Q: The target is a GNAT-family acetyltransferase from Pediococcus pentosaceus, or possibly one domain of it.

Target sequence: MHIRKYQITDEDSTLMMISKSIRETNQKDYNQKQIEVWSNIDKQKWKKSTLNNIALVAINSSGVIGFADMSTSGYLDHLFVHPKYQRQRIATSLVNKLEQTITSSEYSTYASITAVPFFEKMGYHIIHTNCALLRNTYFLNYKMVK

Starting 69-residue minibinder: SRRARYARELAELRDALRRFREARRRGEPVEAEVGGVRYRAARHPPQSFLERHRELLAALGEETADHPV

In silico complex, binder last:
């Protein structure tokens, strides 16, 4: 496994991996409609988000197996790992690399229900619940900070 | 008073979230009431619940007693 900067040529592989991760990992905590909406990623918004963030991919012989990005202010915007490669410290490595690269007095994220235990292990703690809205569909998640 | 109603609704909201977590764990339907509105769900908070109480959810501090360590 190797971590490098995300490149625009990674986009299709990255979005495919993220969609697969949401459908296979997050369905235990979100219903089928929420999964359908969330996994159907808007490419225009994706391009804007990743251009404004520091973005990393994790790569192996199978291709892109992880993605994470963080704003220069320490806001972790996305964190996804391919379902076949989970629990192999890929998420840990991506987050550590971003936090080492970006200096901030506070790191923050809106963690999915599924991701809360991972972020607690990374030293984040819940500040409050949150309800996100995406294409007329509401998602319970958590504001977490470190 | 408005302050007392707000505090009661926050408490009811926290209880509803706890009930929905329990329902998700067991796979059995549960009912919850917030601000006089009744909800029923088996695995996930209903969309109407999330929509109606969206702003209160952003004000709700999370209790750690119901989280696994």
């Amino acid at each position: 496994m190797h971590i490098r900067k995300y490149q625009i040529t990674d986009e299709d592989s990255t979005l495919m991996m993220i969609s697969k991760s949401i459908r296979e990992t997050n369905q235990k905590d979100y219903n089928q409609k929420q999964i359908e909406v969330w996994s159907n990623i808007d490419k225009q918004k994706w391009k804007k988000s990743t251009l404004n963030n520091i973005a990393l991919v994790a790569i192996n012989s199978s291709g892109v197996i992880g993605f994470a990005d963080m704003s220069t202010s320490g806001y972790l915007d996305h964190l996804f790992v391919h379902p076949k490669y989970q629990r192999q410290r890929i998420a840990t490595s991506l987050v550590n690399k971003l936090e080492q690269t970006i200096t901030s007095s506070e790191y923050s994220t809106y963690a999915s229900i599924t991701a809360v235990p991972f972020f607690e292990k990374m030293g984040y703690h819940i500040i409050h619940t949150n309800c996100a809205l995406l294409r007329n569909t509401y998602f319970l998640n958590y504001k977490m900070v470190k | 008073s408005r302050r007392a109603r707000y505090a009661r609704e926050l408490a009811e909201l926290r209880d509803a979230l706890r009930r929905f977590r329990e329902a998700r764990r067991r796979g059995e339907p549960v009912e919850a009431e917030v601000g006089g509105v009744r909800y029923r769900a088996a695995r996930h908070p209903p969309q109407s619940f999330l929509e109606r109480h969206r702003e209160l959810l952003a004000a709700l501090g999370e209790e750690t007693a119901d989280h696994p360590v």

Where is the site?

A: It centers on the target's strand residues from His128 to Leu140 and extends to a loop containing Asp29, Tyr30 and Asn31. The binder's second helix lies along the strands, while its Arg24 and His44 meet the loop. Every structure and outcome here is a prediction, with no binding measurements behind it.

Q: Call the best design so far the parent sequence. Is the mutation Q47V in the binder worth making?

A: Probably not; binding is predicted to fall sharply. Gln47, in the second helix, hydrogen-bonds to the backbone of target Tyr138 and packs against that residue. With valine, no reliable pose emerges, plausibly because its short, nonpolar side chain cannot supply that bond.

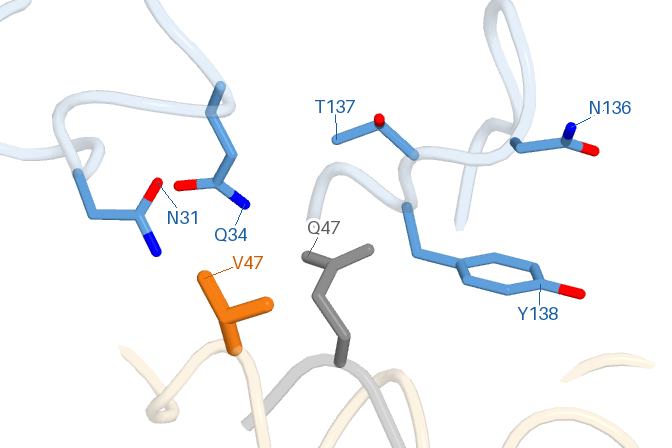
Q47V near target Asn136, Thr137 and Tyr138, with the old side chain gray, the new one orange and target residues blue. Here and below, any dashes link polar atoms that lie close in one sampled model; the text counts only contacts that most of the models share.

Q: Is L50A harmful or helpful to the complex?

A: Harmful, by prediction. Leu50, one turn along that helix, rests against target Tyr138. Alanine still touches it, but the binder shifts and Gln47 loses its hold there, despite new contacts from the first helix. Leucine's bulk may help seat the second helix.

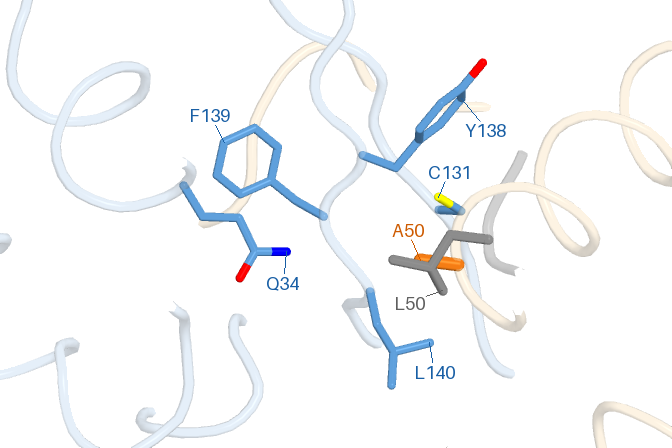
L50A with target Tyr138, Phe139 and Leu140.

Q: Does a design with Q47L and R54W retain less affinity than the parent sequence?

A: Yes, it is predicted to retain far less. Binder Arg54, also in the second helix, hydrogen-bonds to the backbone of target Cys131 and packs against Cys131 and Tyr138. Replacing both it and Gln47 leaves no dependable pose, and the blame cannot be divided between them.

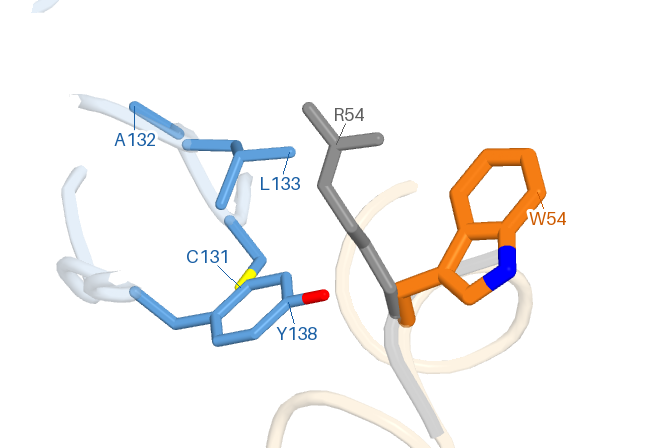
R54W overlaid on the parent's pose, near target Cys131, Leu133 and Tyr138.

Q: Any binding penalty from R54N with L57Y?

A: Yes, a penalty is predicted. Asn54 keeps the bond to target Cys131 but no longer packs against it. Tyr57 bonds to target His128, whereas Leu57 packs on Cys131 and bonds through its backbone to Thr129. The binder shifts, and its Leu60 also loses a backbone bond to Thr129. The new contacts apparently do not compensate.

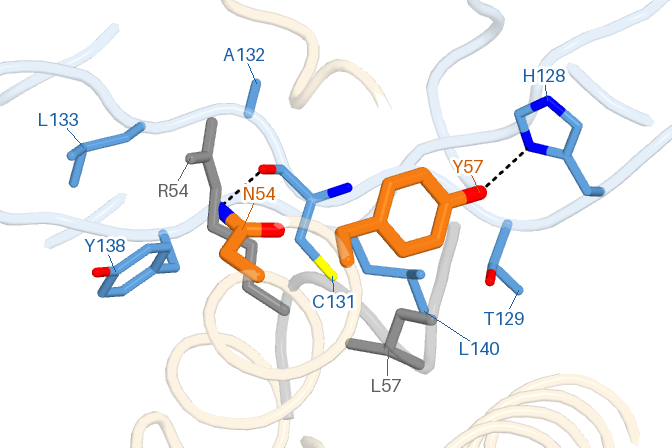
R54N and L57Y with target His128, Thr129, Cys131 and Tyr138.

Q: Imagine a design differing from the parent sequence only by R54I and E62R. How would its affinity compare?

A: Lower affinity is expected. Ile54 packs against target Cys131, Leu133 and Tyr138, but its side chain cannot hydrogen-bond. In the binder's loop, Glu62 grazes target Ile126 and Ile127, while Arg62 finds no steady partner. The pose moves and Gln47's bond to Tyr138 goes too, so lost backbone bonding is a plausible cause.

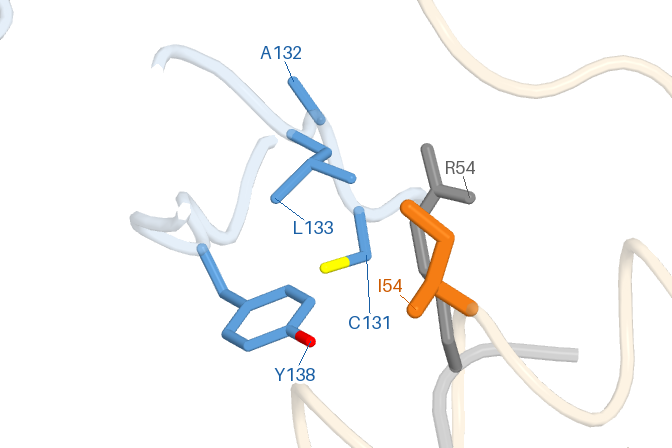
R54I with target Cys131, Leu133 and Tyr138.

Q: What about L57E with E62V: worth it?

A: Not for binding; little change is expected. Glu57 bonds to the backbone of target Cys131 in place of leucine's contacts, and Val62 makes no lasting contact. As the binder shifts, its Arg14 gains bonds to target His128 and Thr129 while Leu60 loses its own. These exchanges seem to balance.

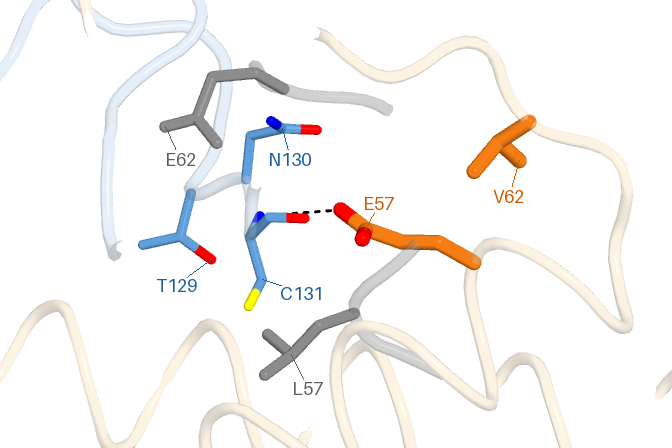
L57E and E62V near target Thr129, Asn130 and Cys131, with the old binder overlaid on the new pose.

Q: Are A58L and G61A together harmful or helpful?

A: Very harmful, the prediction says. Binder Ala58 bonds through its backbone to target His128, and Gly61, in the following loop, brushes Ile127 and His128. The variant has no trustworthy pose. Larger residues may crowd this close approach, or the loop may need glycine's flexibility.

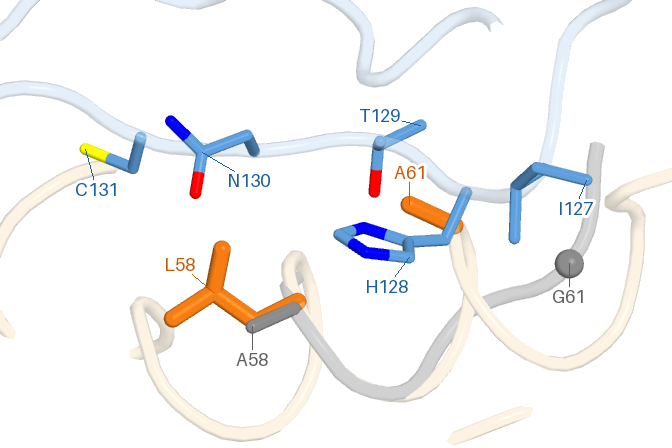
A58L and G61A overlaid on the parent's pose, near target Ile127, His128 and Thr129.

Q: Does the L17Y design retain less affinity?

A: Yes, it is computed to retain less. Leu17, in the first helix, only skims target Thr129 and Leu140. Tyrosine packs against both, but the binder moves: Arg14 gains bonds to Thr129 while Leu57 and Leu60 lose theirs. Extra packing evidently does not guarantee a better fit.

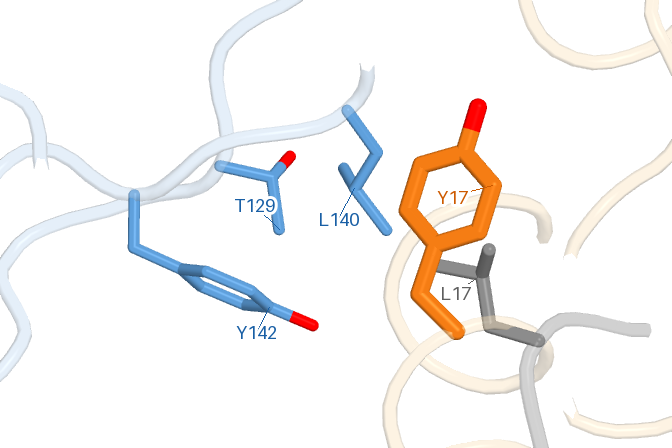
L17Y with target Thr129, Leu140 and Tyr142.

Q: Any binding penalty from L50W?

A: Yes, a large predicted penalty. Leucine fits against target Tyr138, but with tryptophan no credible pose is found. Since alanine also fares worse, this spot seems to suit a medium-sized hydrophobic side chain.

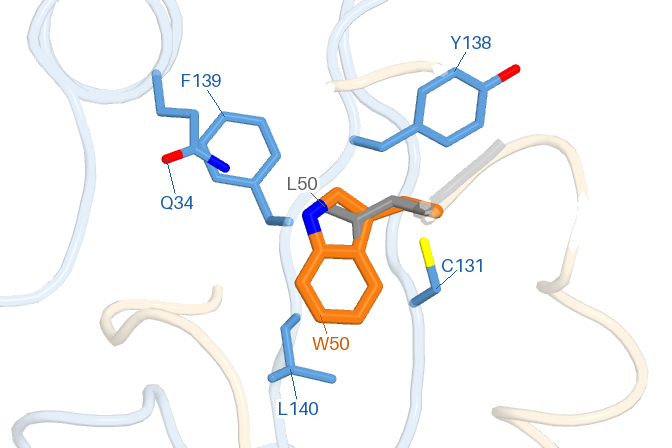
L50W overlaid on the parent's pose, near target Tyr138, Phe139 and Leu140.

Q: Suppose the only difference is Q47I. How would affinity compare?

A: Much lower affinity is predicted. Like valine, isoleucine cannot reproduce glutamine's bond to the backbone of target Tyr138, and the pose is again uncertain. Being larger than valine does not help, which points toward a need for the polar amide.

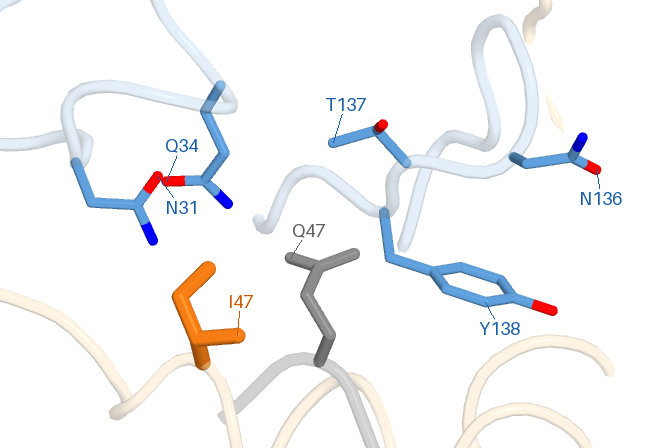
Q47I with target Asn136, Thr137 and Tyr138.

Q: Would R24Y be worth making?

A: Probably not; a steep drop in binding is predicted. Arg24, in the first helix, forms a salt bridge with target Asp29. Tyrosine has no positive charge to offer that carboxylate, and the design finds no convincing pose.

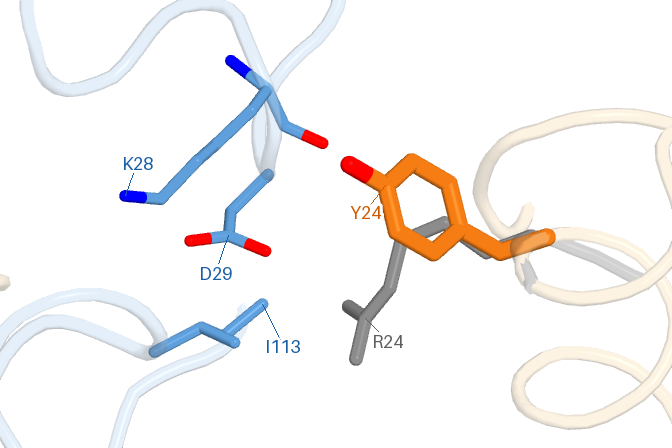
R24Y overlaid on the parent's pose, near target Lys28, Asp29 and Ile113.

Q: Is H44F harmful or helpful?

A: Helpful, by prediction, and this design becomes the parent sequence. Binder His44 sits in a loop against target Asp29, Tyr30 and Asn31. Phenylalanine touches the same residues, so the contacts alone do not explain the gain. A more hydrophobic ring may suit a position whose role is packing.

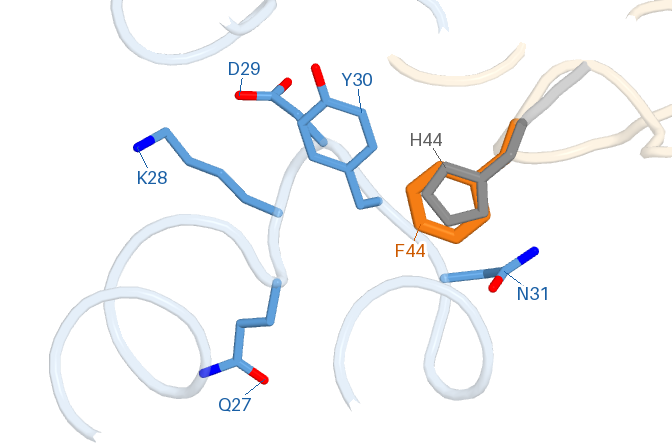
H44F with target Asp29, Tyr30 and Asn31.

Q: Does R24L retain less affinity than this new parent sequence?

A: Yes, less is expected. Leucine gives up the salt bridge and merely grazes target Lys28 and Asp29. Both uncharged replacements fare worse than arginine, suggesting that the charge matters.

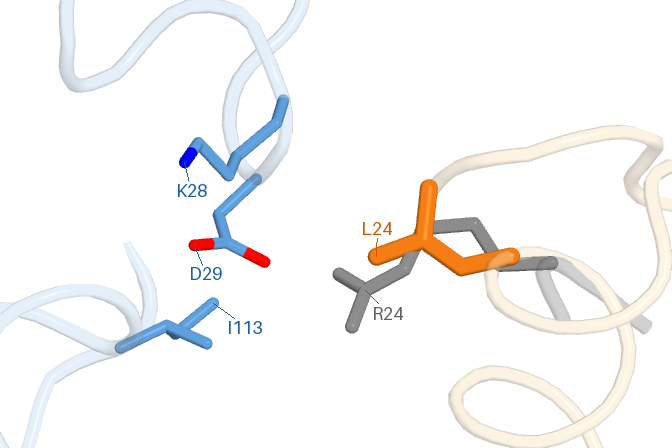
R24L with target Lys28, Asp29 and Ile113.

Q: Any binding penalty from E51R with H67K?

A: None; a bonus is predicted, and both mutations join the parent sequence. In the second helix, Arg51 packs against target Tyr138 as glutamate does. In the binder's tail, His67 rests on target Ile126, whereas Lys67 bonds to the backbone of Asp77. The pose shifts, giving Arg14 bonds to target Thr129 and Leu17 contact with Leu140, while Leu57 and Leu60 release Thr129. The tail's new attachment may help, but neither mutation is tried alone.

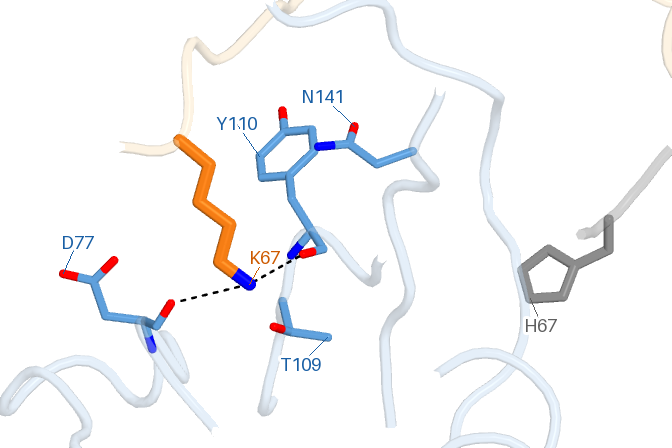
H67K near target Asp77, Thr109 and Tyr110, with the old binder overlaid on the new pose.

Q: Imagine adding just R51K and K67R. How would affinity compare?

A: Comparable affinity is predicted, so the parent sequence stays. Lys51 still packs against target Tyr138. Arg67 keeps the backbone bond to target Asp77 and adds a salt bridge there, plus bonding and packing with His78. The extra contacts bring no clear gain, perhaps because both swaps preserve a long, positive side chain.

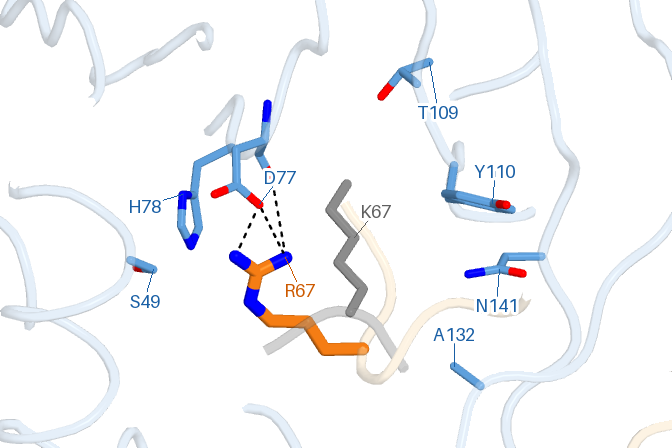
K67R with target Asp77, His78 and Tyr110.

Q: Is D15A with F20W worthwhile?

A: Probably, yes. A gain in binding is predicted, and both are carried forward. In the first helix, neither Asp15 nor Phe20 steadily touches the target. Ala15 does not either, but Trp20 reaches target Ile113 and Leu140. Binder Arg14 also engages His128, and Leu50 meets Phe139. The larger ring covering a hydrophobic patch is a likely reason, though alanine could contribute by stabilizing the helix.

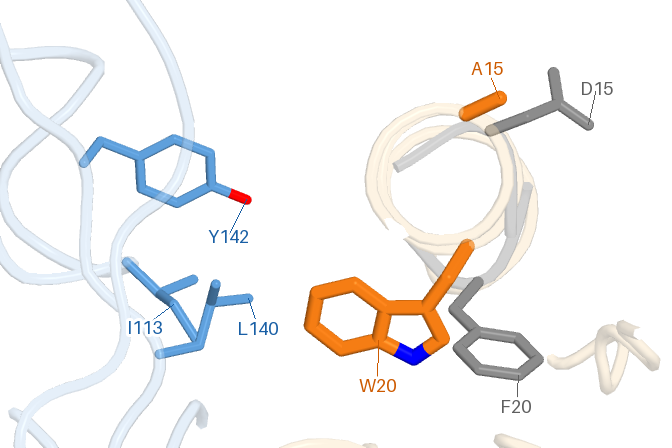
D15A and F20W with target Ile113, Leu140 and Tyr142.

Q: Is R14M with L17V harmful or helpful?

A: Strongly harmful, as predicted. Met14 still packs against target His128 but loses arginine's hydrogen bonds to His128 and Thr129. Val17 keeps leucine's partners, Thr129 and Leu140, while binder Ala65 loses a backbone bond to target Asn130. Arginine's missing bonds are the likelier cause, though the smaller valine may share responsibility.

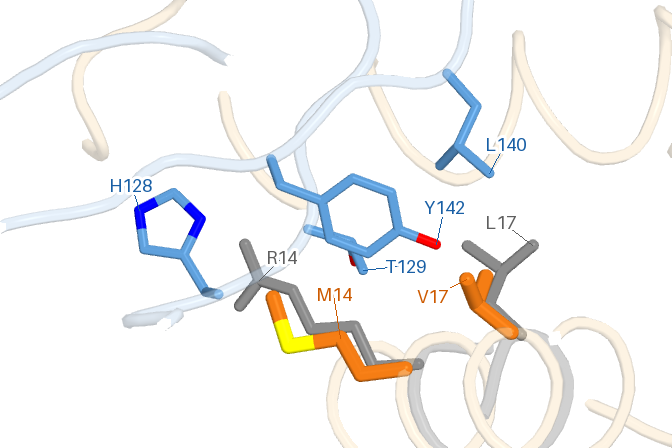
R14M and L17V with target His128, Thr129 and Leu140.

Q: Does the L57Q design retain less affinity?

A: No, it is expected to retain about the same, and the parent sequence stands. Leu57 now packs against target Asn130; glutamine instead bonds to Asn130 and the backbone of Cys131. Elsewhere, binder Arg21 gains a salt bridge with target Glu120, while Pro68 loses its backbone bond to Trp38. The trade appears roughly even.

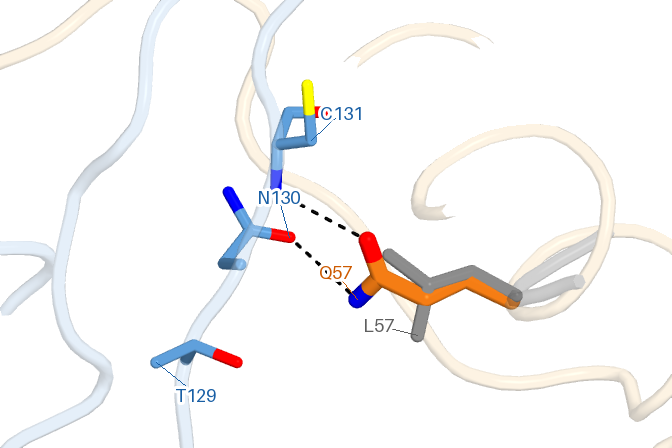
L57Q with target Thr129, Asn130 and Cys131.

Q: Which design comes out best overall?

A: The one carrying D15A, F20W, H44F, E51R and H67K. It has a confidently modelled interface and is predicted to bind far better than the start.

Final sequence: SRRARYARELAELRAALRRWREARRRGEPVEAEVGGVRYRAARFPPQSFLRRHRELLAALGEETADKPV

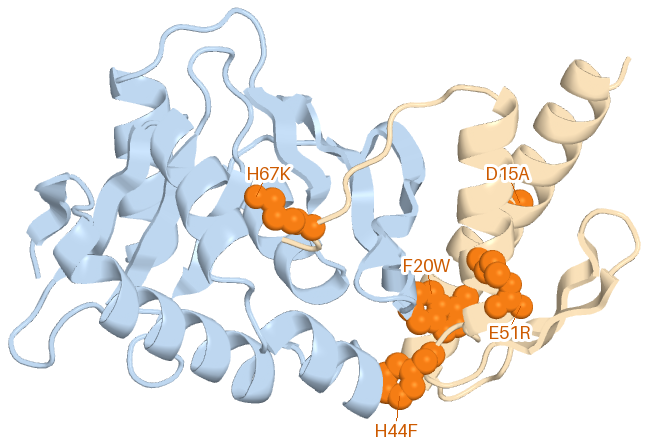
The final complex, with the target pale blue, the binder pale orange and side chains differing from the start as orange spheres.

Q: What does this target want from a binder?

A: The predictions favor polar side chains that reach the target's strand backbone: binder Gln47 to Tyr138, Arg54 to Cys131 and Arg14 to Thr129. Gln47 has the clearest support, since the arginines are changed only alongside other mutations. They also favor positive charge at binder position 24, opposite Asp29.

Around these bonds, they favor well-fitted hydrophobic packing: binder Phe44 on the Asp29 to Asn31 loop, Leu50 on Tyr138 and Phe139, Leu17 on Thr129 and Leu140, and Trp20 on Ile113 and Leu140. Long, positive side chains suit binder positions 51 and 67, facing Tyr138 and Asp77 respectively, while position 57 tolerates glutamine as well as leucine.

They argue against replacing the polar anchors with hydrophobic residues, making Leu50 much smaller or larger, putting tyrosine at 17, or enlarging Ala58 and Gly61 together. Added contacts alone do not reliably improve predicted binding.